# Questions and answers on a minibinder for a YCII-related domain

A phenylalanine on a helical face is the most distinctive feature of this site: a large, greasy ring with acidic residues close by. The target is a YCII-related domain-containing protein, and the binder is a 91-residue minibinder.

Target sequence: MIIVTFKFKKPLEELLAKFEEHNKFLDEYFANNKFIASGPLEDKTGAIIVVMSDSLEEVKNMMKLDPFCIYDLVDLEFTLFQANKISSNLLSN
Starting binder sequence: GKEELLKQAKELLAEVIDRLKGASGDKGSDRRSMVSGSGSVKSFKNFNKEEIEEELEEIAERFKNDENLTYEELEDIAWDLMFLMQQISYN

Structure prediction before any mutation:
Amino acid sequence: MIIVTFKFKKPLEELLAKFEEHNKFLDEYFANNKFIASGPLEDKTGAIIVVMSDSLEEVKNMMKLDPFCIYDLVDLEFTLFQANKISSNLLSN
Amino acid sequence: GKEELLKQAKELLAEVIDRLKGASGDKGSDRRSMVSGSGSVKSFKNFNKEEIEEELEEIAERFKNDENLTYEELEDIAWDLMFLMQQISYN
């Protein structure tokens, strides 16, 4: 499982200008169950996406399609971890 | 700047209102999600239309007195509206 951490590096106005396109990117990967959670950091300095993948290469390629990355509005950090325990609520069909 | 952010925030407010009208279907089902970060440090909240509408009313009231809003206050409003929009679209 991979945690993608966004660090915002541009003014909010630039993020807002790409927000609708960013949401459409998220919608696609939530609809196919590749993304399982997303939301802002509490201090609003960035956001997190939790990705159902064990491949850093796959996730890095996915993130190239995000308008926030295309327009260089964020820096990304990737954390790969072994998800040995997952809540049964997230495993529901 | 402040003028652009104000314009963007007003546009976003109008879009949130429009999305709430389109999402008037019954979405009150309990979602037992492990997702944290609905813009709060608290436990998971039910994504409930009434709660979203109450938050939106508070945000709209802050806008009615917008002549005295600082850039930082506008940023807070714009962030809240962004996160409400995501909650409506996905939940």

That ring is target Phe19. Around it lie target Leu12, Leu16, Ala17 and Leu26, the acidic Glu13, Glu20 and Asp27, and Asn23. Phe8, Pro40 and Lys44 lie at the edge. The binder meets them mainly with its helices 1 and 4.

Structures and outcomes alike are computed, not measured: every effect on binding is read from a structure predictor's own assessment of the interface. Each round tests substitutions on the baseline, the best design so far.

1. Q: Do the substitutions Arg32 to His and Met34 to Asp undermine what the baseline already does well against the target?
A: No, the pair is predicted to keep pace, and the baseline stays. Both positions are on binder helix 2. Neither old nor new side chain has a steady contact with the target, which probably explains why so little changes.

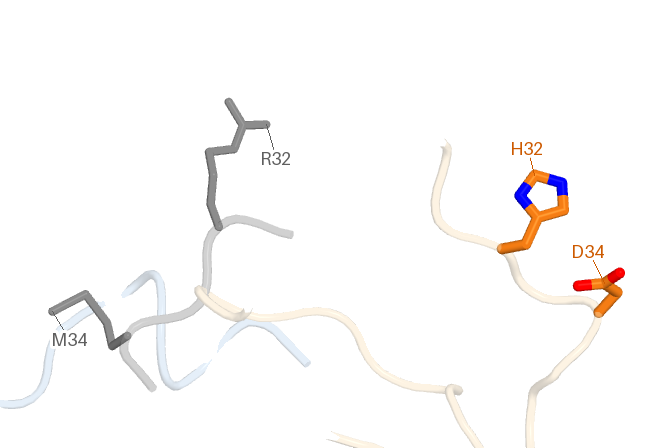
Met34 to Asp and Arg32 to His, with the old side chains in gray and the new ones in orange; no target residue is close enough to be drawn. Here and below, any dashes link polar atoms that lie close in one sampled model; the discussion ignores those that don't recur across predictions.

2. Q: How would you characterise the impact of Leu5 to Tyr and Val41 to Phe on the bound state?
A: The bound state is predicted to be destabilised, so the baseline stays. Leu5, on binder helix 1, packs against target Leu12 and Glu13; Val41, in a loop, has no steady contact. The new complex has no dependable placement, so its contacts cannot be read. Tyrosine may be too bulky for leucine's place, but the pair is not separated.

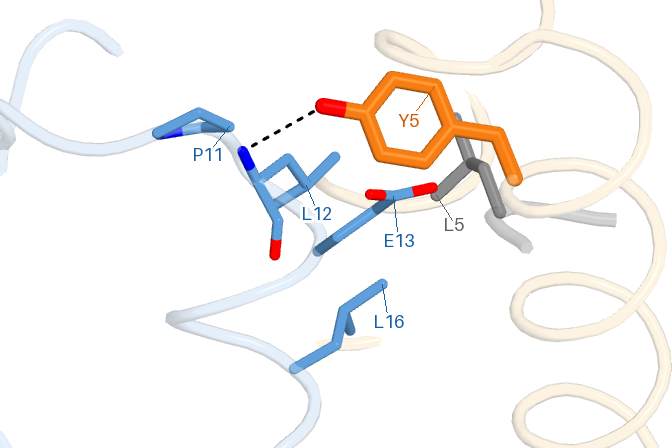
Leu5 to Tyr, shown with target Pro11, Leu12, Glu13 and Leu16.

3. Q: In the computational model, do Glu4 to Ile and Gln86 to Tyr tighten or loosen the complex with the target?
A: Neither; the predicted strength is about the same, and the baseline stays. On helix 1, Glu4 packs against target Glu13, while Ile4 only grazes it. On helix 4, Gln86 packs on target Phe19 and hydrogen-bonds to Asn23. Tyr86 keeps Phe19, adds Leu26 and Ala47, and bonds to His22 instead. Gains and losses may cancel.

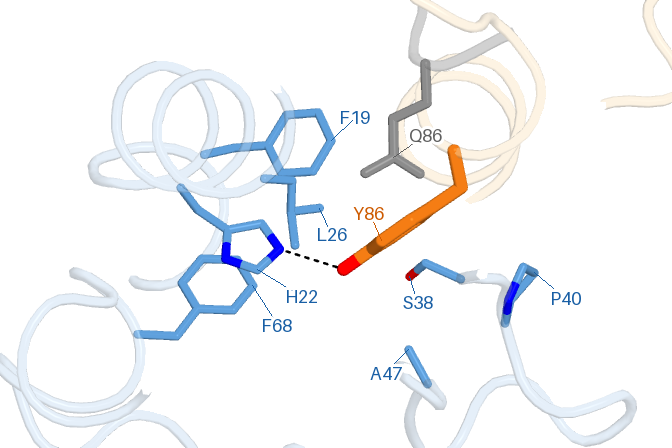
Gln86 to Tyr, shown with target Phe19, His22, Leu26, Ser38, Pro40, Ala47 and Phe68.

4. Q: Do Gln8 to Asp and Met82 to Asn undermine what the baseline does well?
A: Yes, the pair is predicted to undermine it, and the baseline stays. The side chain of Gln8, on helix 1, hydrogen-bonds to the backbone of target Glu13 and packs on Glu13 and Leu16. Met82, on helix 4, packs on target Leu16 and Phe19. The new arrangement is too uncertain to interpret. Polar asparagine is probably a poor match for that greasy pair, though either substitution could be responsible.

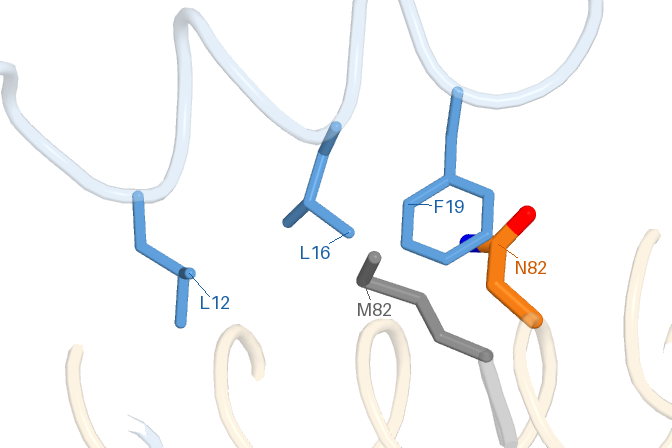
Met82 to Asn, shown with target Leu12, Leu16 and Phe19.

5. Q: What is the impact of Gly1 to Tyr and Asp76 to Met on the bound state?
A: It is predicted to be destabilised, and the baseline stays. Gly1, in the leading loop, gives a backbone hydrogen bond to target Glu13. Asp76, on helix 4, comes only lightly near target Lys44. No trustworthy pose emerges for the new pair. Methionine does remove a negative charge near a positive one, which may contribute.

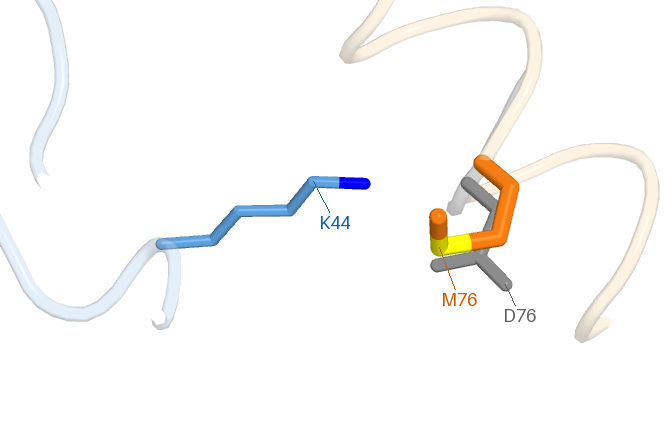
Asp76 to Met, shown with target Lys44.

6. Q: Do Gln8 to Glu, Val35 to Gln and Glu75 to Leu tighten or loosen the modelled complex?
A: Neither; it is predicted to hold about as well as before, and the baseline stays. Glu8 gives up both contacts with target Glu13 but packs on Leu16 and Ala17. Position 35, on helix 2, touches nothing steadily in either form, and Leu75, on helix 4, keeps the packing on target Leu12. Elsewhere, binder Asp80 loses its salt bridge with target Lys44. The contacts do not show why these losses cost so little.

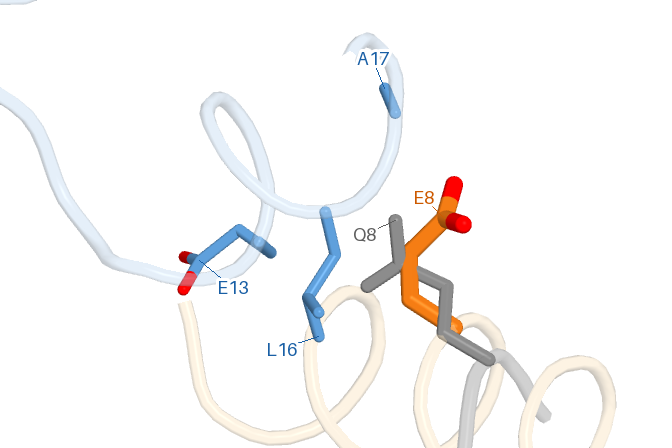
Gln8 to Glu, shown with target Glu13, Leu16 and Ala17.

7. Q: Do Tyr71 to His and Gln86 to Met undermine the baseline's strengths?
A: Yes, by prediction they do, and the baseline stays. Both residues are on helix 4. Tyr71 hydrogen-bonds to target Glu13 and packs on it; Gln86 packs on target Phe19 and bonds to Asn23. The replacement contacts cannot be trusted. Methionine's side chain cannot supply an ordinary hydrogen bond to Asn23, a possible cost, but the two substitutions are not tested apart.

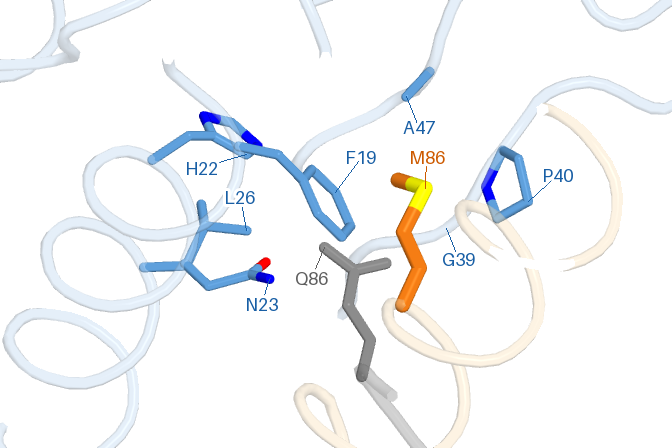
Gln86 to Met, shown with target Phe19, His22, Asn23, Leu26, Gly39, Pro40 and Ala47.

8. Q: How would you characterise the impact of Gln8 to Val and Phe83 to Tyr on the bound state?
A: It is predicted to be strongly stabilised, and both substitutions enter the baseline. Val8 loses the hydrogen bond but still packs on target Glu13 and Leu16. On helix 4, Tyr83 loses Phe83's packing on target Pro40. Elsewhere, binder Leu12 and Ala78 gain packing on target Leu16, and Glu15 on Glu20, while Tyr71's packing on Glu13 and Asp80's salt bridge with Lys44 disappear. The added greasy contact at Leu16 may help; neither substitution can be credited alone.

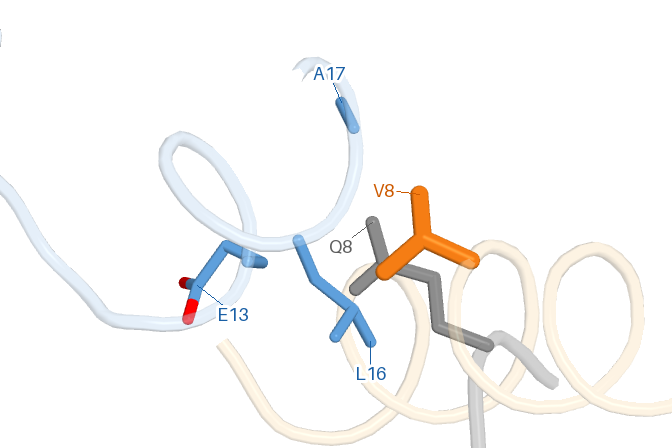
Gln8 to Val, shown with target Glu13, Leu16 and Ala17.

9. Q: Do Val8 to Gln and Glu15 to His tighten or loosen the modelled complex?
A: They are predicted to tighten it, and both join Tyr83 in the baseline. Gln8 is back, now packing on target Leu16 and Ala17 rather than Glu13. On helix 1, Glu15 packs near target Glu20 with a like charge; His15 keeps the packing and adds a hydrogen bond. Relief of that repulsion is a likely contributor, though the pair is not separated.

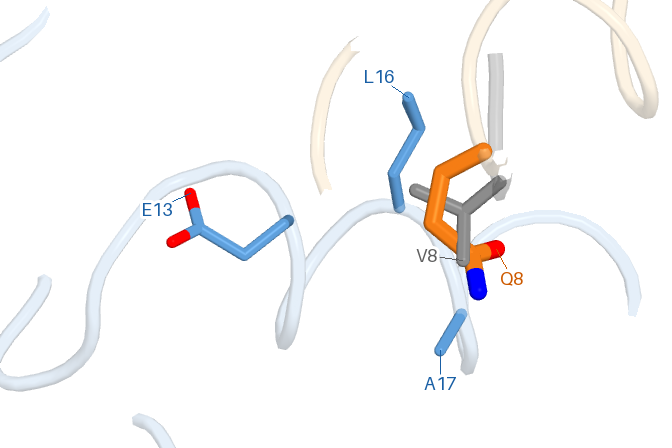
Val8 to Gln, shown with target Glu13, Leu16 and Ala17.

10. Q: Do Leu5 to Ser, Glu75 to Asp and Met85 to Leu undermine what the baseline does well?
A: Yes, severely, according to the prediction; the baseline stays. Leu5 packs on target Leu12 and Glu13, Glu75 on Leu12, and Met85, on helix 4, on Phe19 and Glu20. The new side chains have no reliable placement. Small, polar serine probably packs poorly beside Leu12, but the three changes share the result.

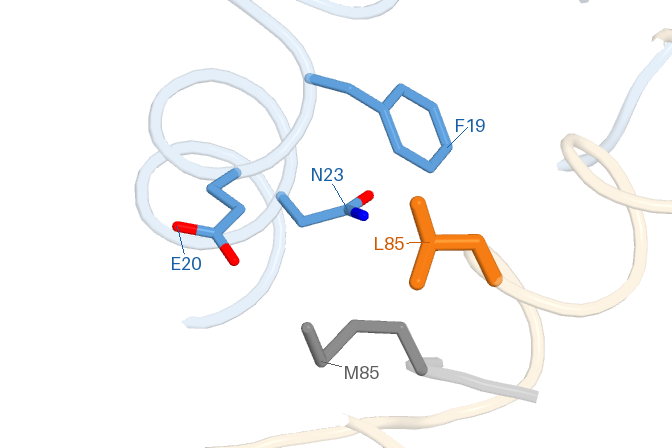
Met85 to Leu, shown with target Phe19, Glu20 and Asn23.

11. Q: What is the impact of Glu4 to Ile and Tyr71 to Phe on the bound state?
A: It is predicted to be strongly destabilised, and the baseline stays. Ile4 still packs on target Glu13, while Phe71 loses Tyr71's hydrogen bond to it, having no hydroxyl. The binder also shifts: Gln8 bonds to Glu13's backbone and Tyr83 packs on Pro40, but Gln8 loses Ala17, Ala78 loses Leu16 and Trp79 loses Pro40. These mixed contacts do not isolate a cause.

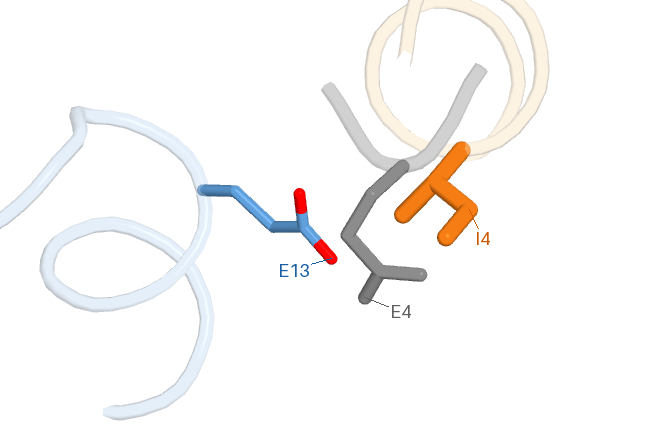
Glu4 to Ile, shown with target Glu13.

12. Q: Do Val41 to Arg, Tyr71 to Phe and Ala78 to Gly tighten or loosen the modelled complex?
A: They are predicted to tighten it, and all three enter the baseline. Arg41, like Val41, has no steady contact. Phe71 again loses the bond to target Glu13, and Gly78, on helix 4, only skims Leu16. The binder shifts, and Met85 gains packing on target Asn23. That gain may help, but the contacts do not fully explain the improvement.

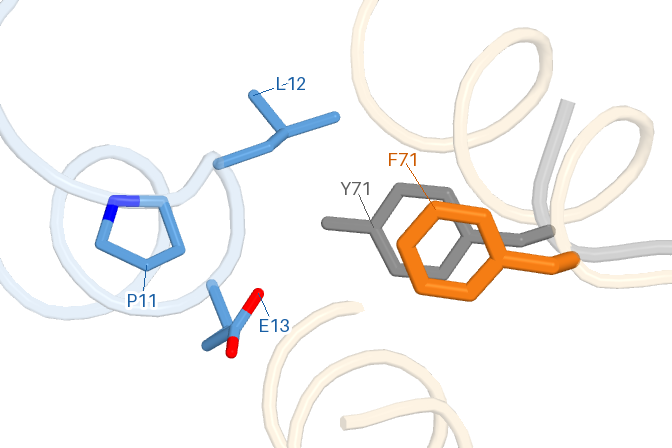
Tyr71 to Phe, shown with target Pro11, Leu12 and Glu13.

13. Q: Do Gly1 to Tyr and Trp79 to Phe undermine the baseline's strengths?
A: Yes, the predicted loss is large, and the baseline stays. Tyr1 has only a faint contact with target Glu13 in place of Gly1's backbone bond. On helix 4, Trp79 packs on target Phe8, Leu12, Pro40 and Lys44; Phe79 loses Pro40, perhaps because its ring system is smaller. In the shifted pose Tyr83 covers Pro40, but Met85 and Gln86 lose Asn23.

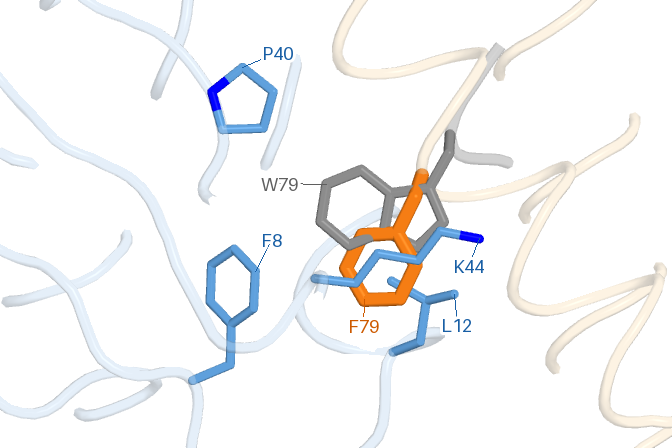
Trp79 to Phe, shown with target Phe8, Leu12, Pro40 and Lys44.

14. Q: How would you characterise the impact of Gly1 to Ala and Glu4 to Leu on the bound state?
A: It is predicted to be strongly destabilised, and the baseline stays. Ala1 loses the backbone bond to target Glu13, although Leu4 still packs there. Asp76 gains a salt bridge with Lys44, while Trp79 loses Pro40 and both Met85 and Gln86 lose Asn23. The added charge pairing apparently does not compensate.

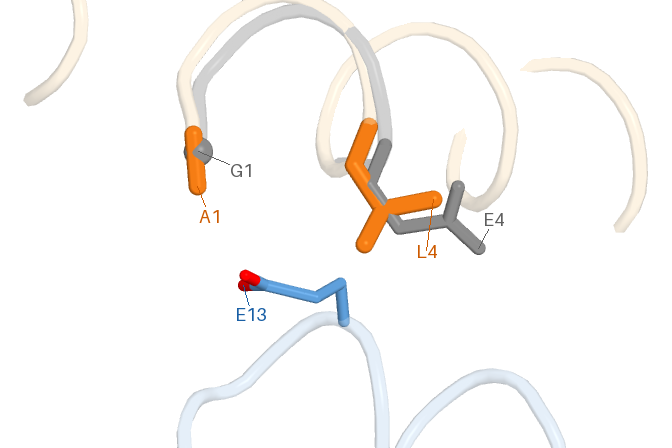
Glu4 to Leu and Gly1 to Ala, shown with target Glu13.

15. Q: Do Trp79 to Phe and Gln86 to Glu tighten or loosen the modelled complex?
A: They are predicted to loosen it, and the baseline stays. Phe79 again loses target Pro40, and Glu86 keeps Phe19 but loses the bond to Asn23. After a shift, Asp76 pairs with Lys44 and Tyr83 reaches Pro40. Those gains seem insufficient, though the two substitutions are not separated.

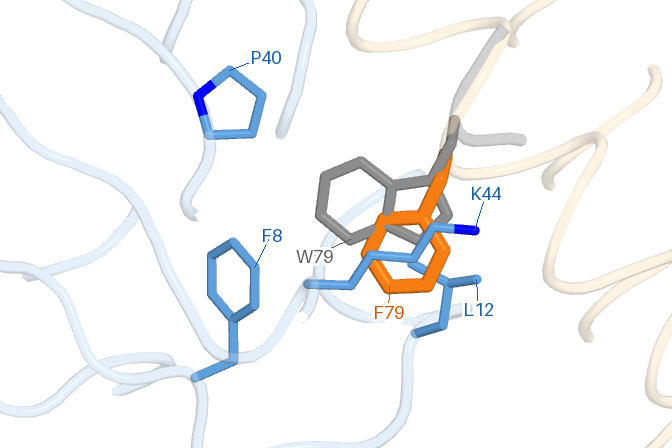
Trp79 to Phe, shown with target Phe8, Leu12, Pro40 and Lys44.

16. Q: Do Glu4 to Asp, Leu12 to Phe and Met85 to Ala undermine what the baseline does well?
A: Yes, heavily, by prediction; the baseline stays. Asp4 loses target Glu13, Phe12 trades Phe19 for Leu16, and Ala85 keeps Phe19 but not Glu20 or Asn23, plausibly because it is so short. The pose shifts. Arg19 pairs with Glu20, Asp76 with Lys44, and Tyr83 packs on Pro40, but Gly1's bond and Gln8's packing on Leu16 and Ala17 vanish.

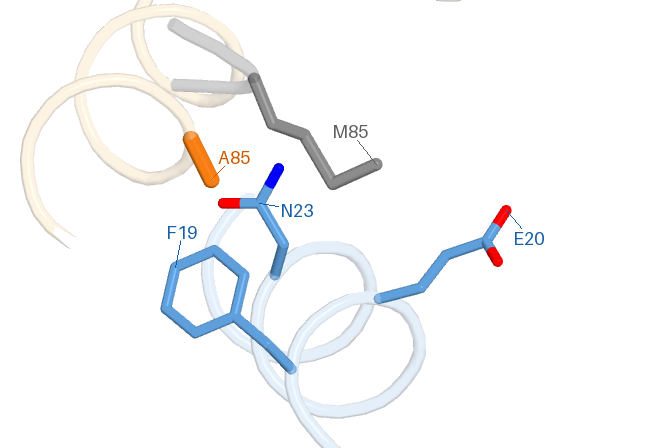
Met85 to Ala, shown with target Phe19, Glu20 and Asn23.

17. Q: What is the impact of Thr70 to Ser and Met85 to Gln on the bound state?
A: It is predicted to be strongly destabilised, and the baseline stays. Position 70, in a loop, has no steady contact either way. Gln85 keeps target Phe19 but loses Glu20 and Asn23; its polarity may suit this spot less than methionine. The pose shifts: Gln8 bonds to Glu13's backbone, Trp79 gains Leu15 and Tyr83 gains Pro40, while Leu5 loses Leu12, Gln8 loses Ala17 and His15 loses its bond to Glu20.

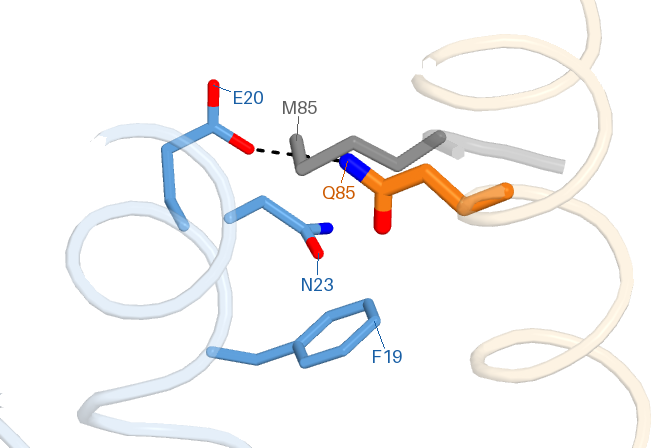
Met85 to Gln, shown with target Phe19, Glu20 and Asn23.

18. Q: Do Gly1 to His and Gly78 to Asp tighten or loosen the modelled complex?
A: They are predicted to loosen it greatly, and the baseline stays. Gly1 supplies the backbone bond to target Glu13, and Gly78 lies lightly against Leu16. The altered complex cannot be placed with confidence. A charged aspartate near greasy Leu16 is a plausible problem, but histidine at position 1 may matter too.

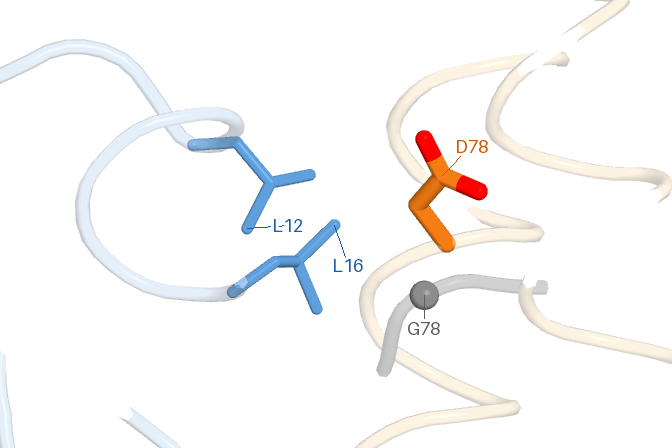
Gly78 to Asp, shown with target Leu12 and Leu16.

19. Q: Do Leu5 to Val, His15 to Arg and Trp79 to Tyr undermine the baseline's strengths?
A: Yes, the predicted damage is large, and the baseline stays. Val5 keeps target Glu13 but loses Leu12, perhaps because it is shorter. Arg15 barely meets Glu20, and Tyr79 swaps Pro40 for Leu15. In the shifted pose Glu4 sits near like-charged Glu13, Gln8 bonds to Glu13's backbone, and Asp80 pairs with Lys44. Gln8 loses Ala17, Arg19 loses its salt bridge with Asp27, and Met85 loses Glu20.

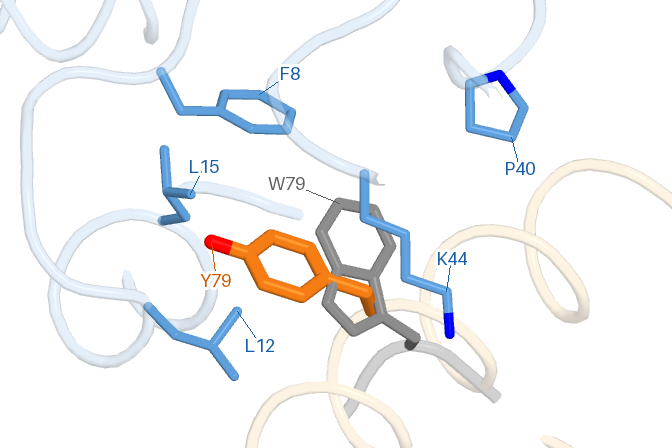
Trp79 to Tyr, shown with target Phe8, Leu12, Leu15, Pro40 and Lys44.

The best design overall is the baseline set in round 12. It carries His15, Arg41, Phe71, Gly78 and Tyr83, and is predicted to bind far better than the start.

Final binder sequence: GKEELLKQAKELLAHVIDRLKGASGDKGSDRRSMVSGSGSRKSFKNFNKEEIEEELEEIAERFKNDENLTFEELEDIGWDLMYLMQQISYN

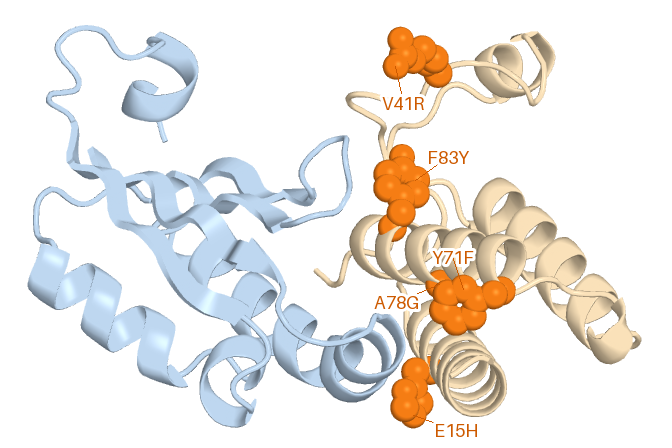
The whole final complex, with the target in pale blue, the binder in pale orange, and the side chains that differ from the start as orange spheres.

What does this target want from a binder? The predictions favor a greasy core on helices 1 and 4: Leu5 and Leu12 on the first, Trp79, Met82 and Met85 on the second, set against target Leu12, Leu16 and Phe19. Every replacement tried at these five positions falls in a losing round, always alongside other changes. Leucine at 5, tryptophan at 79 and methionine at 85 are therefore the safer choices, not proven necessities.

Around that core, the predictions favor modest polar contacts. His15 suits acidic Glu20 better than a like-charged glutamate appears to, and Arg19 can pair with Asp27. Gln86 links to Asn23; tyrosine there keeps pace in one round, while methionine and glutamate appear in losing ones. Gly1 offers its backbone to Glu13, and no substitution there comes out ahead. Position 8 is more tolerant: glutamine and valine both appear in improved designs.

What is best avoided? Polar or shortened side chains in the greasy core are poor bets, as is a negative charge facing Glu20. Nor should contacts simply be tallied: Phe71 gives up a hydrogen bond in an improved design, and new salt bridges to Lys44 accompany several losing ones.